# A nanobody against an Enteropneusta calmodulin-like protein

The nanobody covers a largely helical surface of this calmodulin-like protein, where a methionine-rich hydrophobic pocket is bordered by acidic side chains and the end of the chain. Structures and binding changes alike come from a computational model, and none has been observed experimentally.

Target: MGCGGSSEPPDERISEQEIYEAFRAMDIDGSGTISAEELREVVKRLGEDLTEDDIQEMVELVDENGDGEIDYGEFVKIMRS

Starting nanobody: QVQLVESGGGPVEAGGSLRLSCAASGRNSGKKALAWFRQAPGKEREFLSVLYLSGRSTSIADSVKGRFTMSRDPAKITVYLQMNGLKPEDTAVYYCAAANPWLLLLGYDSERYFDWGQGTQVTVSS

Folding the sequences together gives this model.
């Protein structure tokens, strides 16, 4: 529910700044993309016990071009879905 | 857009059991992790449990660990909350919620869940 922010797009769920900060945190090696291996490392660091099937499904939700790397544009799309 | 419908709430005696169901439907319902929350009168929504897409990865709040178990029907987008050893303090409205699993890497707070059911009342009498 945007109020007073005429220059920003409507964002009822998650801000662009929050998405950007999440992407930077997950891009462990600073390559500009997130790989399945980086996702596994993030999950491990968070103490989450996700199966390999869930990790692969998460990557498949985002990786529209099938290259195994998640760029910022793809990440923004999933975080807003 | 995910539609969520909870069922199975009602009155129950302390020490008893209930099984709640949440049926998910709509576009992208199969792409979301499903969670249970509850809200007691005068309190904020409390995270209880979440189940990831495969139905094998789960997290559960310490407050109900050992008493509540979340599961999923692998043939449908339906999740269950089995509640055993119910206590009067479990009295609350129980909500099903959906989130994309990438947002859950930021935490399990209610703000991560974009789709919510209407809730089902559980009342535990002493």
């Amino acid at each position: 529910m945007g109020c007073g922010g005429s220059s920003e797009p409507p964002d009822e769920r998650i801000s662009e700044q929050e998405i950007y900060e999440a992407f930077r945190a997950m891009d462990i090696d600073g390559s500009g993309t997130i790989s399945a291996e980086e996702l596994r490392e993030v999950v491990k660091r968070l103490g989450e016990d996700l199966t390999e099937d869930d990790i692969q499904e998460m990557v498949e939700l985002v990786d529209e071009n099938g290259d195994g790397e998640i760029d910022y544009g793809e990440f923004v799309k999933i975080m807003r879905s | 857009q995910v539609q969520l419908v909870e069922s199975g709430g009602g009155p129950v005696e302390a020490g008893g059991s209930l099984r709640l169901s949440c049926a998910a439907s709509g576009r992208n319902s199969g792409k979301k992790a499903l969670a249970w929350f509850r809200q007691a009168p005068g309190k904020e929504r409390e995270f209880l449990s979440v189940l990831y897409l495969s139905g094998r990865s789960t997290s559960i709040a310490d407050s109900v660990k050992g008493r509540f178990t979340m599961s999923r029907d692998p043939a449908k987008i339906t999740v269950y909350l089995q509640m055993n050893g119910l206590k009067p303090e479990d009295t609350a409205v129980y909500y099903c919620a959906a989130a994309n699993p990438w947002l859950l890497l930021l935490g399990y707070d209610s703000e991560r869940y974009f789709d919510w059911g209407q809730g089902t009342q559980v009342t535990v009498s002493s």

Numbering is sequential along each chain and follows no antibody scheme. Every substitution is in the binder, and each mutant is built from and compared with the incumbent, the best design so far.

## S29F + Y52R

Ser29 in CDR1 has no stable contact, while Tyr52 in CDR2 lies against target Leu50 and Asp54. The model predicts impaired binding. Phe29 finds no partner. Arg52 pairs with target Glu48, but neighbouring CDR2 hydrogen bonds disappear, which may outweigh the new salt bridge.

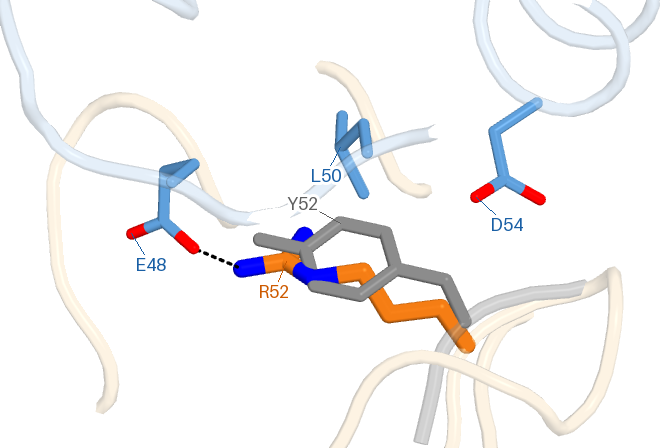
Y52R near target Glu48, Leu50 and Asp54, with the old side chain gray, the new one orange and target residues blue. The close-ups each come from a single predicted structure, whose polar contacts are dashed; a bond that most other predictions lack is treated as absent in the text.

## P101G

Pro101 in CDR3 rests on target Met58 and Leu61. The binder with P101G is predicted to underperform the incumbent. Glycine only grazes Met58, so it probably gives up both hydrophobic contact and loop rigidity.

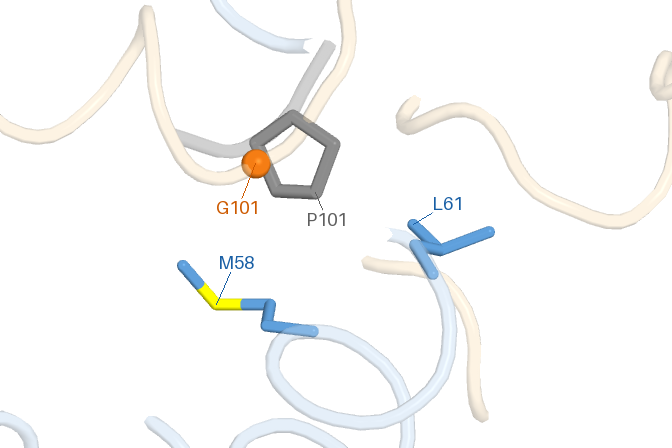
P101G with target Met58 and Leu61.

## F114Y

Phe114 in CDR3 contacts target Arg13 and Ser81. The variant shows improved binding in the model and becomes the incumbent. Tyrosine keeps those contacts, reaches target Arg80 and hydrogen-bonds to the backbone of Ile14 and Met79. Its hydroxyl likely helps anchor the ring at this polar edge.

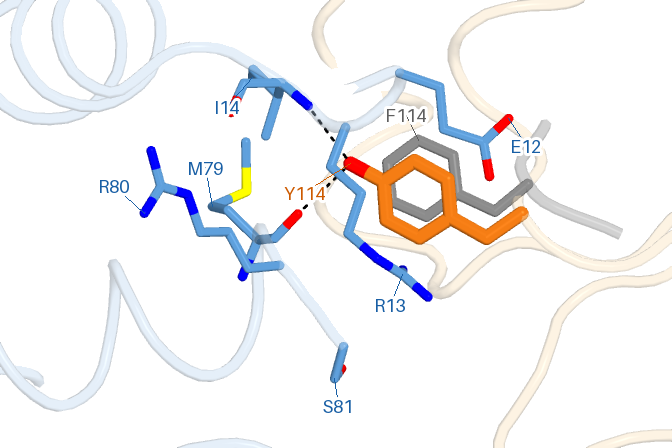
F114Y with target Arg13, Ile14, Met79, Arg80 and Ser81.

## P101W + L106V

In CDR3, Pro101 touches target Met58 and Leu61, and Leu106 touches Glu18 and Met79. This mutant is expected to bind far less avidly than the incumbent. The nanobody shifts, with Trp101 on target Met58 and Val62, and Val106 on Ala22 and Met26. Tryptophan's bulk may displace the loop, though either substitution could contribute.

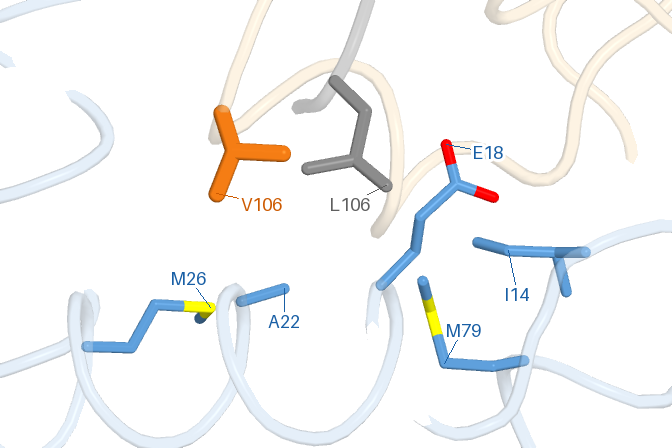
L106V with target Glu18, Ala22, Met26 and Met79.

## Y52R + Y114F

Tyr52 covers target Leu50 and Asp54, and Tyr114 bonds to the backbone of Ile14 and Met79. Prediction places the pair far below the incumbent. Arg52 again reaches target Glu48 while CDR2 contacts loosen, and Phe114 cannot make the hydroxyl's bonds. The two costs plausibly add up.

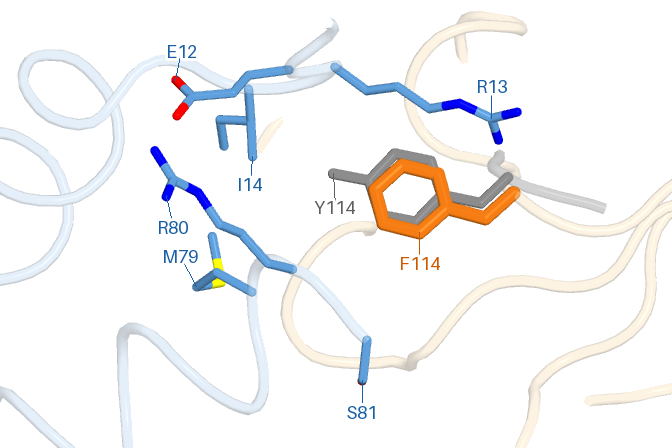
Y114F with target Arg13, Ile14, Met79, Arg80 and Ser81.

## N100F + W102L

In CDR3, Asn100 bonds to the backbone of target Ile78. Trp102 fills the pocket of Met26, Leu39, Met58, Val62, Ile70, Phe75 and Ile78, and bonds to the Met58 backbone. Model output indicates severely impaired binding. No reliable binding geometry emerges, so contacts cannot explain the result, although shrinking the pocket residue is a plausible cause.

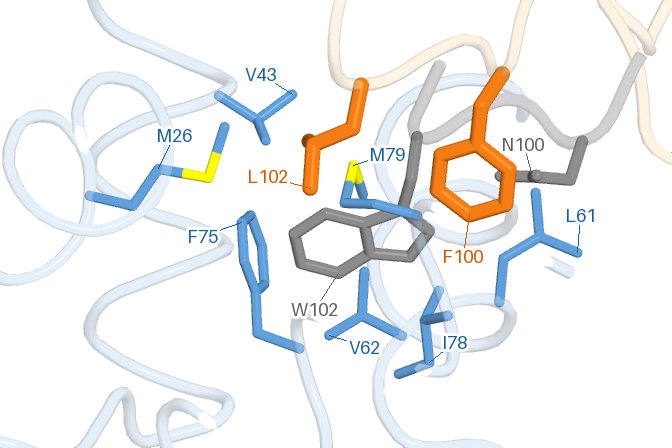
W102L and N100F with target Met26, Val62, Phe75, Ile78 and Met79.

## R56L + P101S

Arg56 in CDR2 forms a salt bridge with target Asp53, and Pro101 meets Met58 and Leu61. This binder is predicted to fall far short of the incumbent. Leu56 merely brushes target Thr51, and Ser101 keeps only Met58. Losing proline's shape may matter, as with glycine, but the effects are not separated.

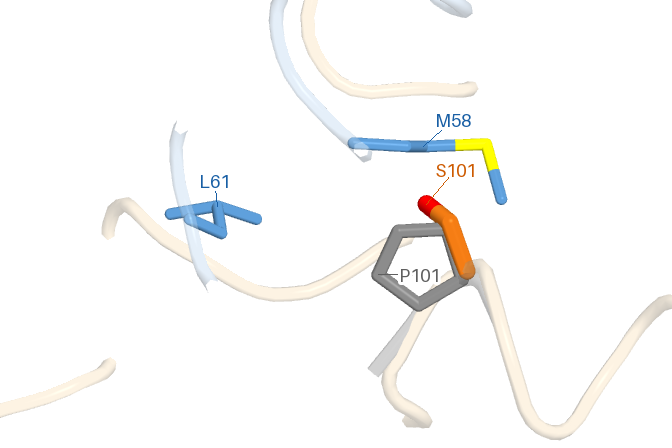
P101S with target Met58 and Leu61.

## R112D + Y114F

Arg112 in CDR3 pairs with target Glu18, while Tyr114 bonds to the backbone of Ile14 and Met79. The variant shows about the same computed binding, and the incumbent stays. The nanobody repositions: Asp112 skims target Arg13, Phe114 makes a backbone bond to it, and CDR1 and CDR2 gain hydrogen bonds. These may offset the losses, suggesting that the Glu18 salt bridge is replaceable.

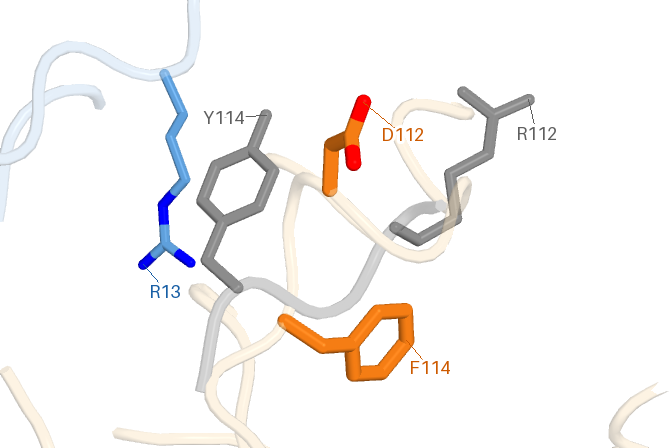
Y114F and R112D near target Arg13, with the old binder superimposed on the new pose.

## S54R

Ser54 in CDR2 hydrogen-bonds to target Asp54 through both side chain and backbone. The mutant should, by prediction, bind less avidly than the incumbent. Arg54 pairs with target Glu57, but serine's bonds vanish, as does the bridge from binder Arg56 to target Asp53. In this version of the loop, the trade appears unfavourable.

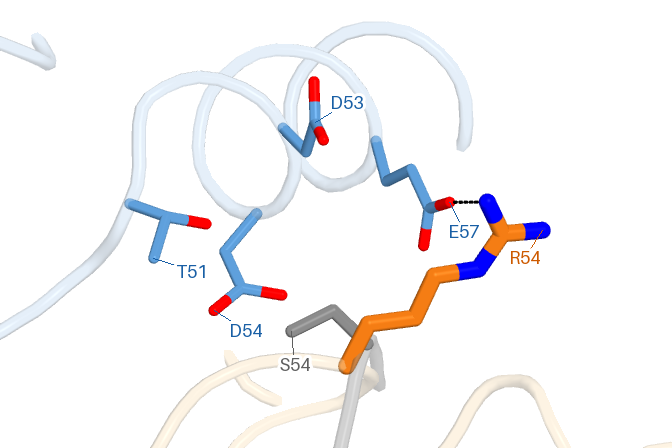
S54R with target Asp53, Asp54 and Glu57.

## W102R + R112Q

Trp102 occupies the hydrophobic pocket, and Arg112 pairs with target Glu18. The calculation puts this mutant far below the incumbent. The binder shifts, Arg102 turns toward target Leu61, Glu64 and Ser81, and Gln112 has no lasting partner. A charged side chain probably cannot replace an aromatic one among the pocket's nonpolar walls.

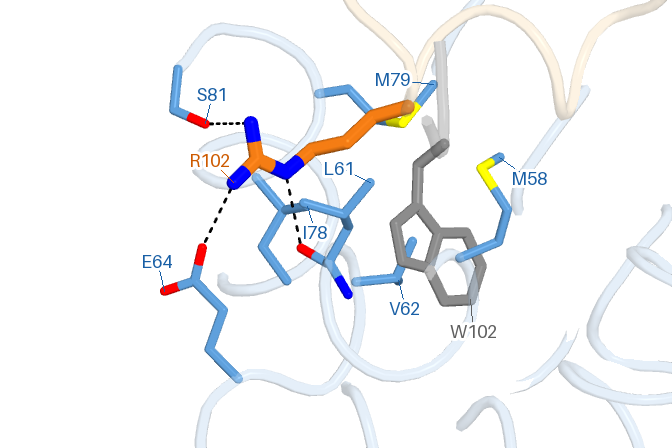
W102R with target Leu61, Glu64, Ile78 and Ser81.

## W102F

Trp102 reaches target Ile70 and Ile78 and bonds to the Met58 backbone. The model predicts weaker binding. Phenylalanine retains much of the pocket but loses those contacts, and as the binder moves, its Asn100 releases target Ile78. The indole's size and NH group both seem useful.

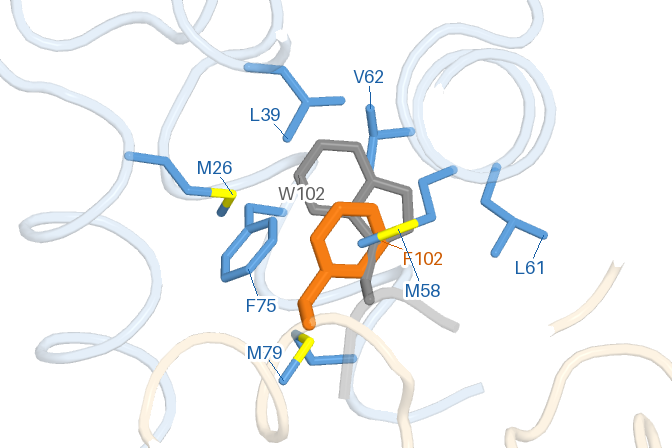
W102F with target Met26, Leu39, Met58, Val62 and Phe75.

## K32Y + W102L

Lys32 in CDR1 only grazes target Ser81, whereas Trp102 is embedded in the pocket. This binder is expected to underperform the incumbent by a wide margin. Tyr32 makes no persistent contact. In a shifted complex, Leu102 misses target Leu39, Ile70, Phe75 and Ile78, suggesting an underfilled pocket.

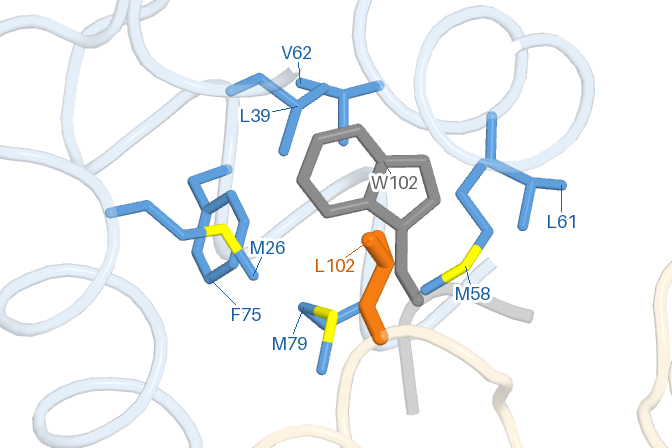
W102L with target Met26, Leu39, Met58, Val62 and Phe75.

## Y52D + L103K

Tyr52 lies on target Leu50 and Asp54, and Leu103 in CDR3 on Ile14 and Met79. The variant shows greatly reduced binding in the model. Lys103 keeps target Met79 and bonds to the Ser81 backbone. Asp52 nearly loses target Leu50, and CDR2 bonds to Asp54 break, perhaps because the added negative charge repels this acidic patch.

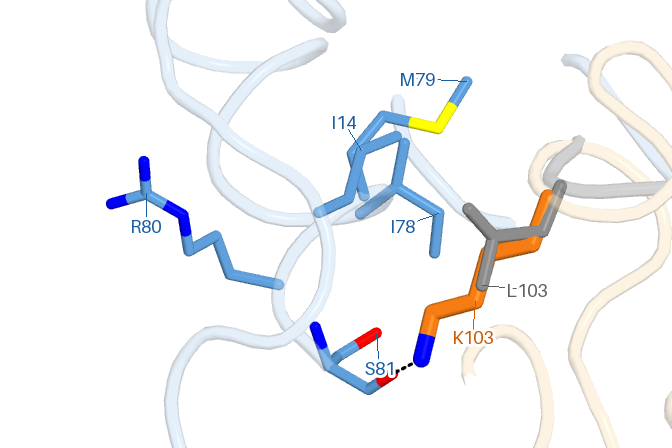
L103K with target Ile14, Met79 and Ser81.

## K31R + R56G

Lys31 in CDR1 touches target Leu61, and Arg56 pairs with Asp53. This mutant is expected to bind more avidly and becomes the incumbent. Arg31 keeps target Leu61 and adds a salt bridge to Glu57. Gly56 gives up its bridge, and CDR2 now bonds to target Asp54 through the backbone of binder Gly55 and Ser57. The new charge pair, the loop's flexibility or both may help.

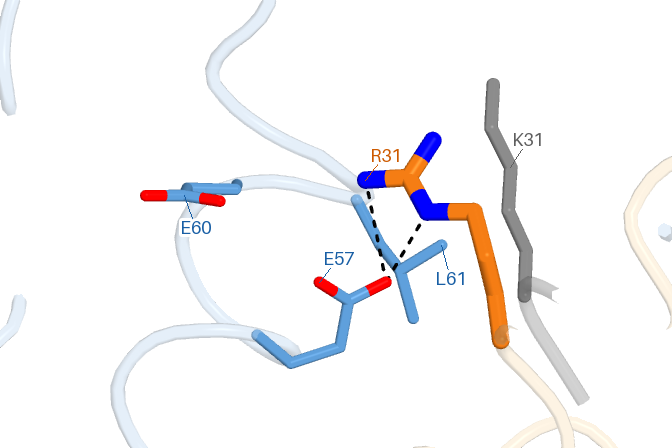
K31R with target Glu57, Glu60 and Leu61.

## P101T + Y114P

Pro101 contacts target Met58 and Leu61, while Tyr114 spans Arg13, Arg80 and Ser81 and bonds to nearby backbone. Prediction ranks the pair far below the incumbent. Thr101 keeps only target Met58, Pro114 only Arg13, and binder Arg31 loses its salt bridge. Reduced contact at several sites is the likely cost.

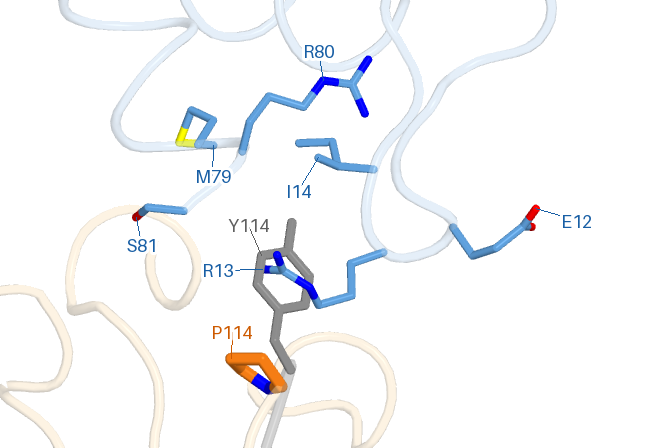
Y114P with target Arg13, Ile14, Met79, Arg80 and Ser81.

## S54R + L103R

Ser54 now rests against target Glu57, and Leu103 against Ile14 and Met79. Model output indicates improved binding, making this the incumbent. Arg103 bonds to the backbone of target Met79 and Ser81, while Arg54 lies along Asp53 and Glu57, although binder Tyr114 loses its Met79 bond. S54R may be easier to accommodate now that serine's bonds and Arg56 are already gone, but neither substitution is isolated on this background.

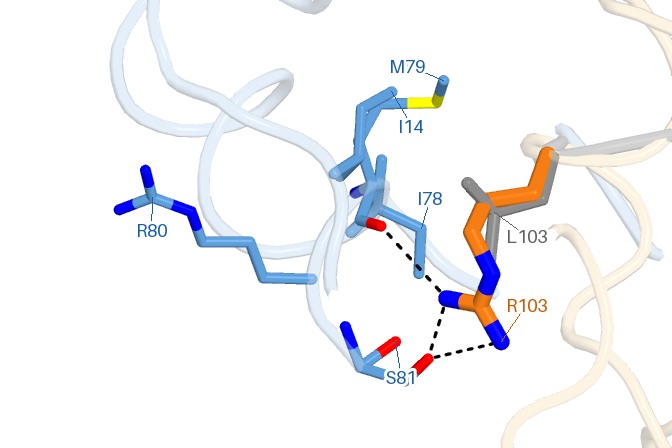
L103R with target Ile14, Met79 and Ser81.

## Y52F + L106F

Tyr52 contacts target Leu50 and Asp54, and Leu106 contacts Met79. This binder is predicted to underperform the incumbent. Phe52 keeps the same partners, but Phe106 moves to target Ala22 and Leu46, and binder Leu105 loses Leu46. The larger ring may crowd its neighbour, though the missing Tyr52 hydroxyl could also matter.

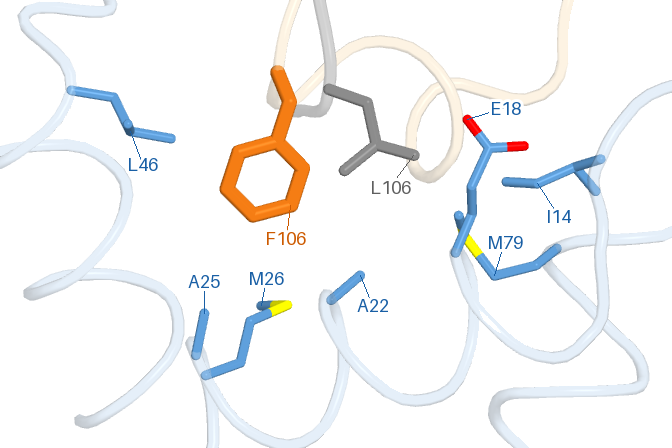
L106F with target Ala22, Leu46 and Met79.

## The resulting design

The best design carries K31R + S54R + R56G + L103R + F114Y. It is predicted to bind far better than the starting nanobody, with a confidently modelled interface.

Final nanobody: QVQLVESGGGPVEAGGSLRLSCAASGRNSGRKALAWFRQAPGKEREFLSVLYLRGGSTSIADSVKGRFTMSRDPAKITVYLQMNGLKPEDTAVYYCAAANPWRLLLGYDSERYYDWGQGTQVTVSS

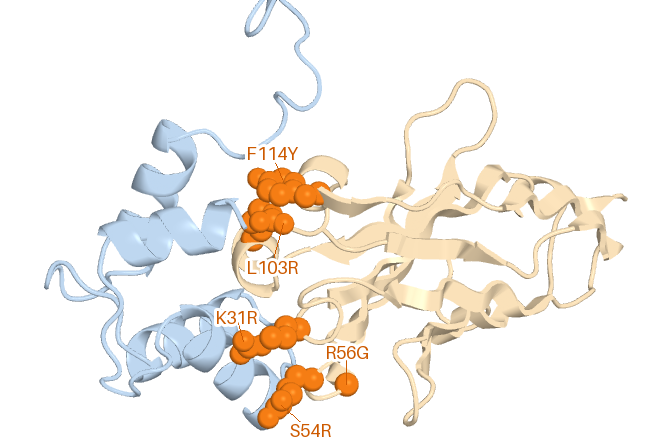
The final complex, with the target pale blue, the binder pale orange and side chains that differ from the start as orange spheres.

## What this target wants

The predictions favour a hydrophobic CDR3 core: Trp102 in the pocket, Pro101 against target Met58 and Leu61, and leucines at binder positions 105 and 106. Every mutant that replaces Trp102, Pro101 or Leu106 fares worse, though many carry a second substitution.

Around that core, they favour hydrogen-bond donors near the target's chain end, namely Tyr114 and, with less direct evidence, Arg103. Along the acidic helix, the preferred combination is Arg31, Tyr52 and Arg54, with a glycine-rich CDR2 turn bonding to target Asp54.

The model argues against a smaller or charged residue at binder position 102, charge at 52, and salt bridges gained at the expense of existing packing and hydrogen bonds.